# Side-chain swaps in an antibody against a DUF317 protein

A proline in a short loop between two strands marks this site on the DUF317 domain-containing protein from Kitasatospora. The binder, an antibody Fv, surrounds that proline with both chains and reaches across the neighbouring strands.

Target sequence: MTIAVTAPTVPGLKPGGPIAHRDWLIGAGSPYEISGFLTAHSWSWVIDPCGTIHAASPDTRVYLGYAPDDPHADTWTVAVTGTACEPGWKAVFDSDAPVELVLDLLTAMHSRTSR

Starting antibody: VH: EVQLVESGGGLVQPGGSLRLSCAASGFSVSVSFINWVRQAPGKGLEWVGEIFSVGRFSTTHYAESVKGRFTISRDDSKNSLYLQMNSLKTEDTAVYYCARRGITIEDILLGRIGENPWGQGTTVTVSS VL: DIVMTQTPLSLSVTPGQPASISCKSSQSLLNSLGLYQLNWVLQKPGQSPQRLIYEVSNRDSGVPDRFSGSGSGTDFTLKISRVEAEDVGVYYCMQPLKGYTFGQGTKLEIK

The predicted pose of the binder on its target:
């Protein structure tokens, strides 16, 4: 049985319009792609009362945080848990980082770990 | 249906220890915000602490009145949280509740954003 | 810390009459999504607390429509259009934005 999966409407994520002249190196782009990515890759997520989206990869090793309107937080946080032998790490991006590039990083990470 | 069930309360002497449990159903404690709240006899509601969990990442925060004495932990195999209470004082006497906050993807998909009940609580009595 | 202040702390109401409870926060409760994070919790005699209203004005499942919430910024109000005997209890406002912080409670009684 095939289940058709559509990205759920997530509070605080705004649909973008057509991207006719977007310079993808400049400008945040459409955050609506976040919900599409999370759904397509089966991430679990929760929205806290501050409006931050917190998501975990299916293997629970990768965290994604998105807080677009919190001046006291980085808009993007990508964090990876460590192992017994090696520490984890994180990367942060500001509010102007293009959504496509942040999600491309996650896609690249998934491609390297999906064996 | 979202449900939280507290257990493990009892009578204990000052300086003693007790571990409370919070069993969750209808959502995963591994991606959640869960709080402990207490109510002393005849008093209002007081926040005790929280655990925020997203996969393998979790953080805890505590009220100043319990910091260093209480510890919140998570057991994914039982979908449960624990409140370990050490060095108990008579002012810790209260009914203890666990409560969820935030909105999960399951809440959105199942249309239950307006369903976030409190449990019936578990009573801790600290007296000589 | 965010301080929540309720008025009145006690309220005695004739059945069928309206009731109103005020809650003031020491800081704005607006989150990054433009939603005020203010809840009302009712604890009936001998029972555990239960959420009544979330995000200022949304009633939880099973809450009668005689309960309504309103407000913005730091000022919030819970209204009961016609008080019934079953509405007796202690009403707390609370914010879930930074931990949980509760008002002192408003005890509603029938006179």
């Amino acid at each position: 049985m095939t289940i058709a999966v559509t990205a759920p409407t997530v509070p605080g994520l705004k649909p973008g319009g057509p991207i006719a002249h977007r310079d993808w190196l400049i400008g945040a782009g459409s955050p609506y792609e976040i919900s599409g990515f999370l759904t397509a890759h089966s991430w679990s997520w929760v929205i806290d009362p501050c409006g931050t989206i917190h998501a975990a990869s299916p293997d629970t090793r990768v965290y994604l945080g998105y807080a677009p309107d919190d001046p006291h937080a980085d808009t993007w946080t990508v964090a990876v848990t460590g192992t017994a032998c090696e520490p984890g790490w994180k990367a942060v991006f500001d509010s102007d980082a293009p959504v496509e590039l942040v999600l491309d990083l996650l896609t690249a990470m998934h491609s390297r770990t999906s064996r | 249906e979202v449900q939280l069930v507290e257990s493990g309360g009892g009578l204990v002497q000052p300086g003693g220890s007790l571990r409370l449990s919070c069993a969750a159903s209808g959502f995963s404690v591994s991606v959640s915000f869960i709080n402990w709240v207490r109510q002393a006899p005849g008093k209002g509601l007081e926040w005790v602490g929280e655990i925020f969990s997203v996969g393998r990442f979790s953080t805890t925060h505590y009220a100043e009145s319990v910091k260093g004495r209480f510890t919140i932990s998570r057991d994914d195999s039982k979908n449960s949280l624990y409140l370990q209470m050490n060095s108990l004082k008579t002012e810790d006497t209260a009914v203890y509740y666990c409560a969820r906050r935030g909105i999960t993807i399951e809440d959105i998909l199942l249309g239950r954003i307006g369903e976030n009940p409190w449990g019936q609580g578990t009573t801790v009595t600290v007296s000589s | 810390d965010i301080v929540m202040t309720q008025t009145p702390l006690s309220l005695s109401v004739t059945p069928g009459q309206p009731a109103s409870i005020s809650c003031k926060s020491s800081q704005s409760l607006l989150n990054s999504l433009g939603l005020y994070q203010l809840n009302w919790v009712l604890q009936k005699p001998g029972q555990s607390p239960q959420r009544l209203i979330y995000e200022v004005s949304n009633r939880d499942s099973g809450v009668p429509d005689r309960f309504s919430g309103s407000g913005s910024g730091t000022d919030f109000t819970l209204k009961i259009s016609r008080v019934e005997a079953e509405d007796v209890g202690v009403y707390y406002c609370m914010q879930p934005l930074k931990g949980y912080t509760f008002g002192q409670g408003t005890k509603l009684e029938i006179k």

Every structure and outcome here is a computed prediction, and none comes from an experiment. Numbering runs sequentially along each chain. Each variant is compared with the reference, meaning the best design so far.

## 1. Heavy-chain F52L

How does heavy-chain F52L affect binding? Very favourably: predicted binding improves greatly, and this variant becomes the reference.

Both side chains at this CDR-H2 position rest against target H54. Nearby, heavy-chain V54 gains target V46 and heavy-chain F57 gains target R61 and V62, while heavy-chain V31 loses some contact. The smaller leucine may let the loop settle more comfortably on the strands.

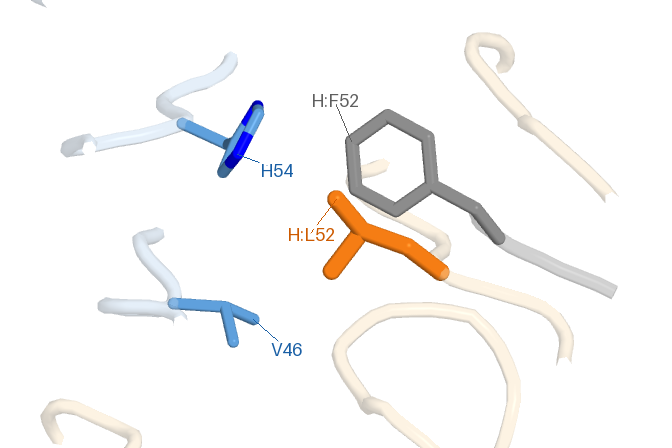
Heavy-chain F52L is shown with the old side chain in gray, the new one in orange, and target V46 and H54 in blue. Throughout, dashed lines are the polar contacts of just the one model drawn; the description keeps to bonds found in a majority of the models.

## 2. Heavy-chain S32N and F33L

Are heavy-chain S32N and F33L an upgrade? Yes, the pair is a predicted upgrade, and both swaps carry forward.

In CDR-H1, position 32 only grazes target V46 either way. Leucine at 33 keeps the ring's contact with target D48 but gives up P49. Heavy-chain V31 recovers target W45 and V46, and heavy-chain R56 gains a backbone hydrogen bond with target T60. The benefit may lie in these adjustments, and neither swap can claim it alone.

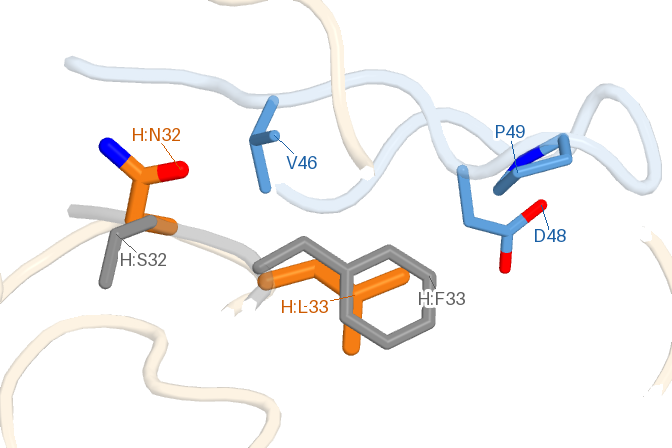
Heavy-chain F33L and S32N appear with target V46, D48 and P49.

## 3. Heavy-chain R101H and I103Y, light-chain L33R

Should you expect a boost from heavy-chain R101H and I103Y with light-chain L33R? No, expect a decline. The reference stays.

In CDR-H3, histidine still meets target P49, and tyrosine keeps the backbone hydrogen bond with target I47 while adding packing there. In CDR-L1, arginine trades target G12 and L13 for I47. A charge may suit this nonpolar patch poorly, though the swaps cannot be separated.

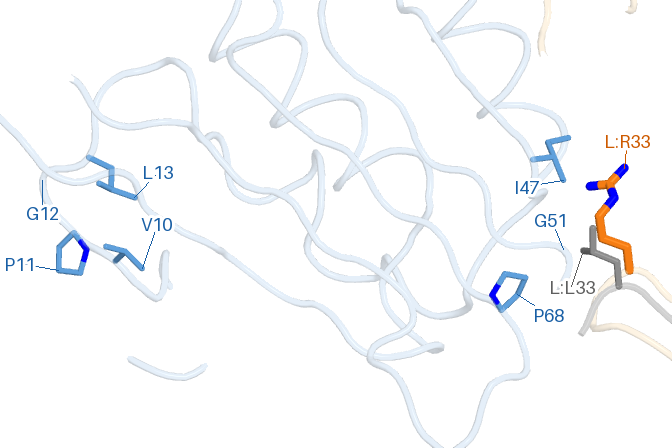
Light-chain L33R appears with target residues including G12, L13, I47 and G51.

## 4. Heavy-chain L33H, light-chain L33I

How would the binder fare with heavy-chain L33H and light-chain L33I? Likely far worse than the reference, so neither is kept.

The histidine only brushes target D48, where leucine sat snugly. The light-chain isoleucine loses target G12 and L13 and scarcely reaches G51, perhaps because it branches closer to the backbone. Either loosening could explain the drop.

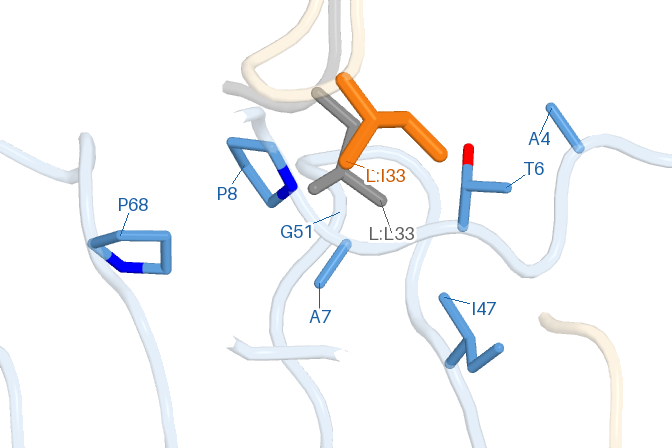
Light-chain L33I is shown with target residues including I47, G51 and P68.

## 5. Heavy-chain G55L and T104L

What is the expected outcome of heavy-chain G55L and T104L? Probably greatly diminished binding, so the reference stands.

In the reference, G55 of CDR-H2 lightly touches target A56 and T60, while T104 of CDR-H3 lies against target V46. The variant cannot be placed reliably, so its contacts are unknown. Leucine might crowd either spot or disturb a turn that needs glycine.

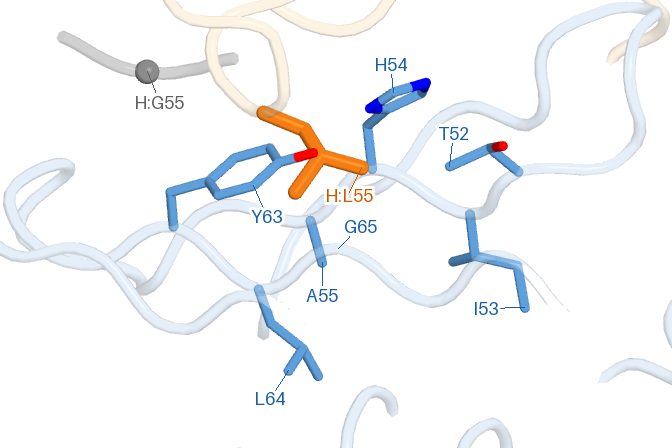
Heavy-chain G55L is laid onto the reference pose, with target residues including H54, A55 and Y63.

## 6. Heavy-chain V54Y and I103M, light-chain P96V

What effect do heavy-chain V54Y and I103M with light-chain P96V have? A very unfavourable one: modelled binding suffers badly, and the swaps are dropped.

Heavy-chain V54 nestles among target H54, A55, A56 and Y63. Heavy-chain I103 pairs its backbone with target I47, and light-chain P96 meets target P49. No dependable arrangement emerges for the variant. Tyrosine may be too large for the valine's space, but the other swaps could contribute.

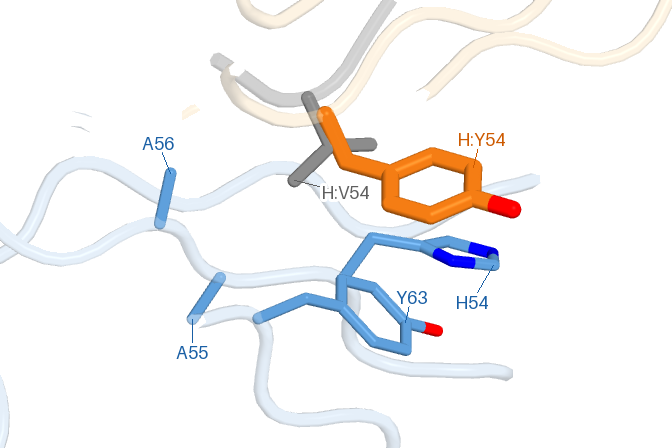
Heavy-chain V54Y appears with target H54, A55, A56 and Y63.

## 7. Heavy-chain N32S, R101G and I105L

Do heavy-chain N32S, R101G and I105L make an upgrade? No, the prediction is a sideways move, and the reference stays.

Serine grazes target V46 as asparagine did. In CDR-H3, leucine at 105 preserves the packing with target P8 and W45 and the backbone bond to W45. Glycine at 101 gives up target P49, which heavy-chain L33 picks up. The arginine thus seems dispensable, unless the effects cancel.

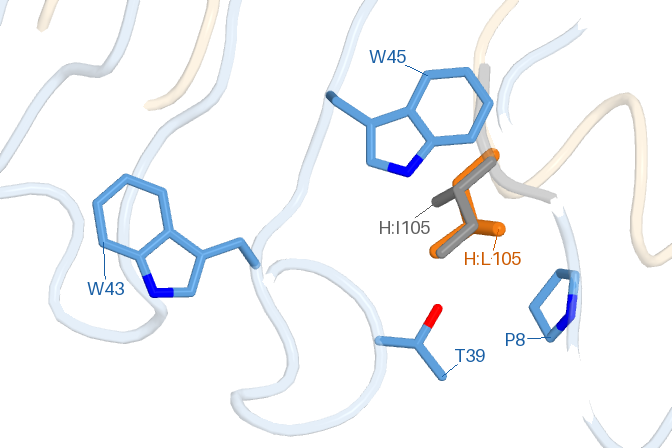
Heavy-chain I105L is shown with target P8, T39, W43 and W45.

## 8. Light-chain L97W

Is light-chain L97W likely to boost binding? No, expect a steep decline. Leucine stays.

Both residues touch target C50 from CDR-L3. Across the interface, however, heavy-chain R56 loses its backbone bond with target T60 and its contact with R61. This lone swap suggests that a bulky ring beside the target loop shifts how the whole antibody sits.

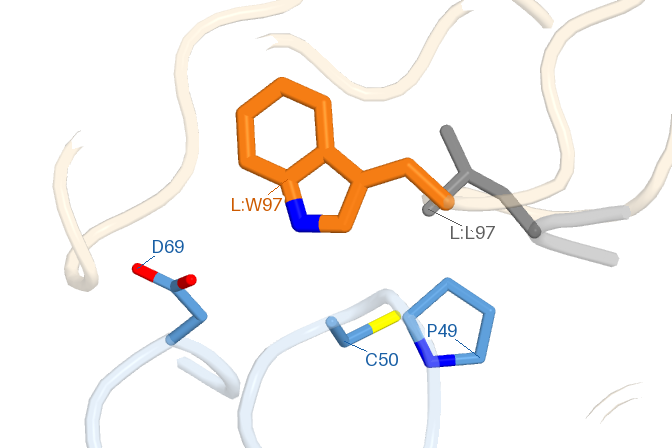
Light-chain L97W appears with target P49, C50 and D69.

## 9. Light-chain P96G and K98E

Were the binder to carry light-chain P96G and K98E, how would it fare? Likely on par with the reference, which is retained.

Glycine loosens the CDR-L3 contact with target P49, while heavy-chain L33 gains contact there and may compensate. Light-chain position 98 has no lasting target contact with either charge, which may explain why the reversal is tolerated.

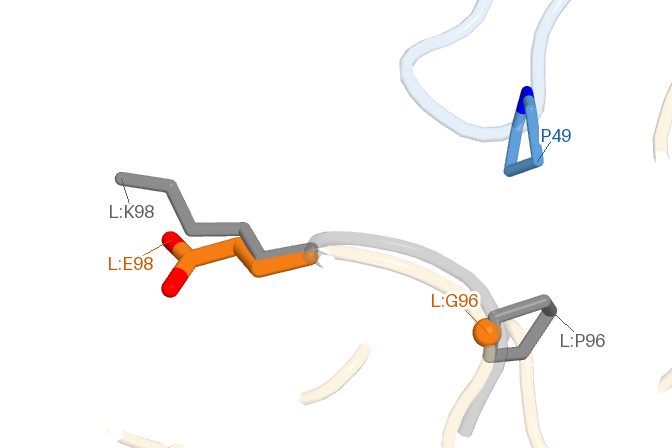
Light-chain P96G and K98E are shown with target P49.

## 10. Heavy-chain N32L

What outcome is expected from heavy-chain N32L? Probably diminished binding, so the swap is set aside.

The faint touch on target V46 disappears. Farther away, heavy-chain I108 loses target P8 and light-chain L35 loses target P11. A small polar residue may support the shape of CDR-H1 better, but the local contacts explain little.

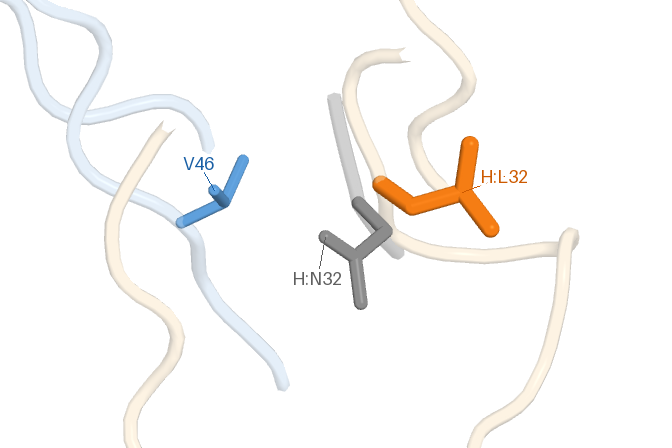
Heavy-chain N32L appears with target V46.

## 11. Heavy-chain F57G, light-chain L97I

How would you characterise heavy-chain F57G with light-chain L97I? As very unfavourable: predicted binding falls sharply, and the reference stands.

The F57 ring in CDR-H2 covers target Y63, A79, V80 and T81, and light-chain L97 meets target C50. The variant has no trustworthy placement. Losing that broad aromatic contact is a plausible cause, although the isoleucine may also matter.

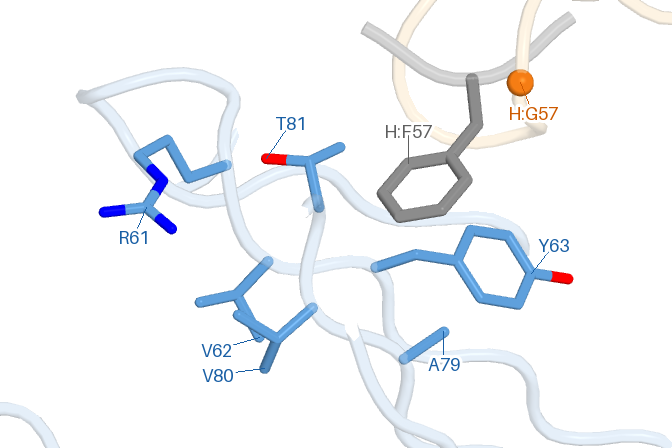
Heavy-chain F57G is laid onto the reference pose, with target R61, V62, Y63, A79, V80 and T81.

## 12. Heavy-chain V54I, light-chain S32R

Is heavy-chain V54I with light-chain S32R an upgrade? No, it is a predicted downgrade, and neither carries forward.

Isoleucine adds contact with target S44 and W45. In CDR-L1, arginine keeps the backbone pairing with target C50 and adds a hydrogen bond to T52 and a salt bridge with D70. However, serine's side-chain bond to the C50 backbone is gone, and heavy-chain V31 loses target W45 and V46. The added contacts may not repay the cost of fitting larger side chains.

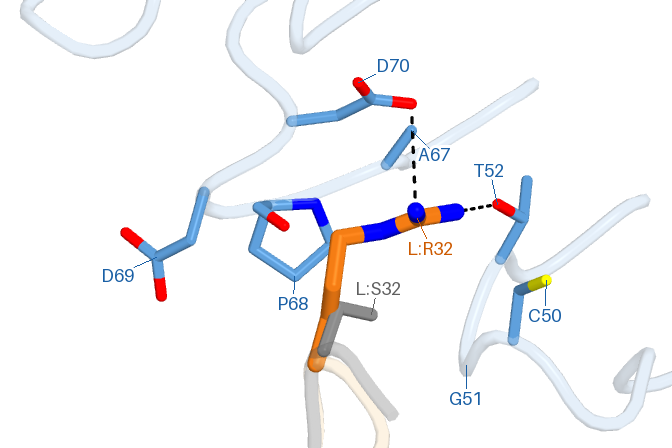
Light-chain S32R appears with target residues including C50, T52, P68 and D70.

## 13. Light-chain L33M and L97Y

Should light-chain L33M and L97Y boost binding? No, a decline is expected, and the reference stays.

Methionine exchanges target G12 and L13 for I47, as arginine did, so shape may matter here more than charge. Tyrosine keeps target C50, but heavy-chain R56 loses its backbone bond with target T60, as it did with tryptophan. Either swap could be responsible.

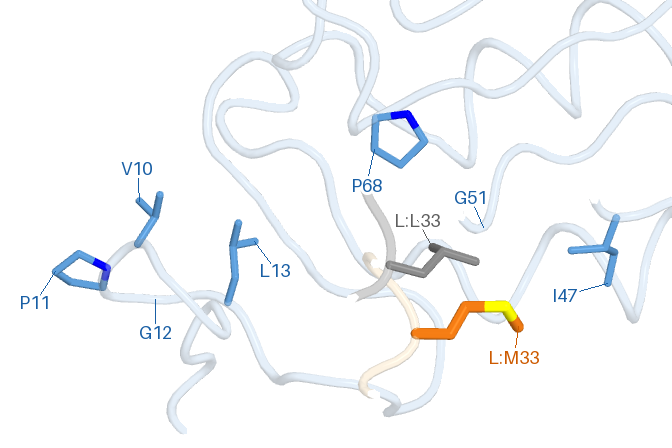
Light-chain L33M is shown with target residues including G12, L13, I47 and G51.

## 14. Heavy-chain N32S, R101D and I105N

How would a binder with heavy-chain N32S, R101D and I105N fare? Likely better than the reference, and all three swaps are kept.

Asparagine at 105 retains the contacts with target P8 and W45, reaches S44, and adds a side-chain hydrogen bond to the W45 backbone. Aspartate at 101 only skims target P49, which heavy-chain L33 now meets, and position 32 still grazes target V46. Satisfying a backbone group along the target strand may help, but no variant isolates this from the charge reversal at 101.

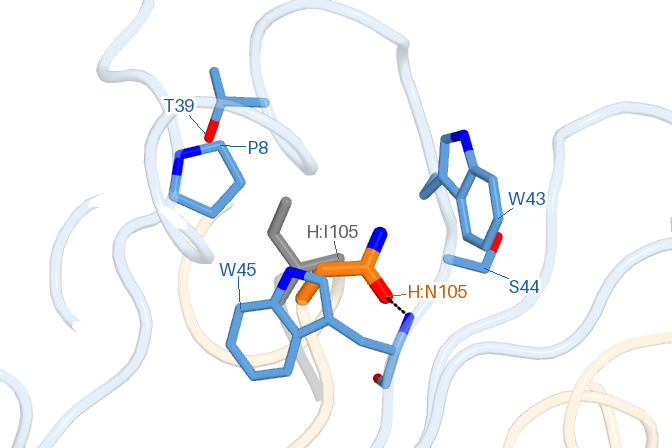
Heavy-chain I105N appears with target P8, T39, W43, S44 and W45.

## What the target wants

Variant 14 is the best overall and is predicted to bind far better than the start. It differs from the start by heavy-chain F33L, F52L, R101D and I105N.

Final antibody: VH: EVQLVESGGGLVQPGGSLRLSCAASGFSVSVSLINWVRQAPGKGLEWVGEILSVGRFSTTHYAESVKGRFTISRDDSKNSLYLQMNSLKTEDTAVYYCARDGITNEDILLGRIGENPWGQGTTVTVSS VL: DIVMTQTPLSLSVTPGQPASISCKSSQSLLNSLGLYQLNWVLQKPGQSPQRLIYEVSNRDSGVPDRFSGSGSGTDFTLKISRVEAEDVGVYYCMQPLKGYTFGQGTKLEIK

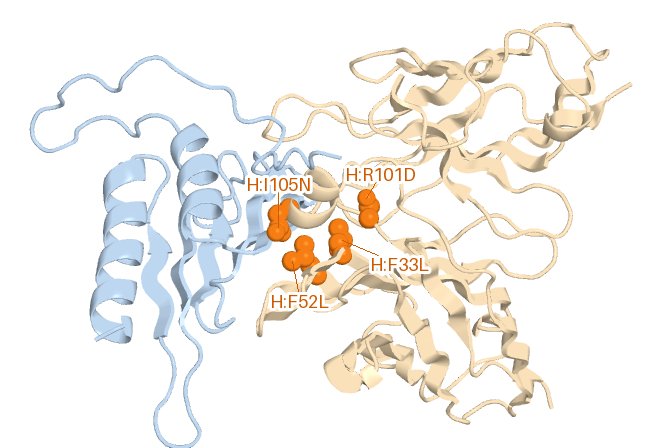
The final complex shows the target in pale blue and the binder in pale orange, with side chains that differ from the start as orange spheres.

On the target's strands, the predictions favour compact nonpolar residues beside a broad ring. Leucine at heavy-chain 52, against target H54, is the clearest single preference. Heavy-chain V54 fits by target A55 and A56, G55 adds no bulk next to it, and heavy-chain F57 covers target Y63 and A79 to T81.

Along target W45 and I47, they favour backbone pairing from heavy-chain 105 and 103. The best combination has asparagine at heavy-chain 105, aspartate at 101 and a small polar residue at 32.

Around target P49 and C50, they favour modest side chains: light-chain N31 and S32 for hydrogen bonds, and leucines at light-chain 33 and 97 and heavy-chain 33 for packing.

The predictions argue most directly against tryptophan at light-chain 97 and leucine at heavy-chain 32. Combined swaps also caution against enlarging heavy-chain 54 or 55 or light-chain 32, removing the ring at heavy-chain 57, or replacing light-chain L33.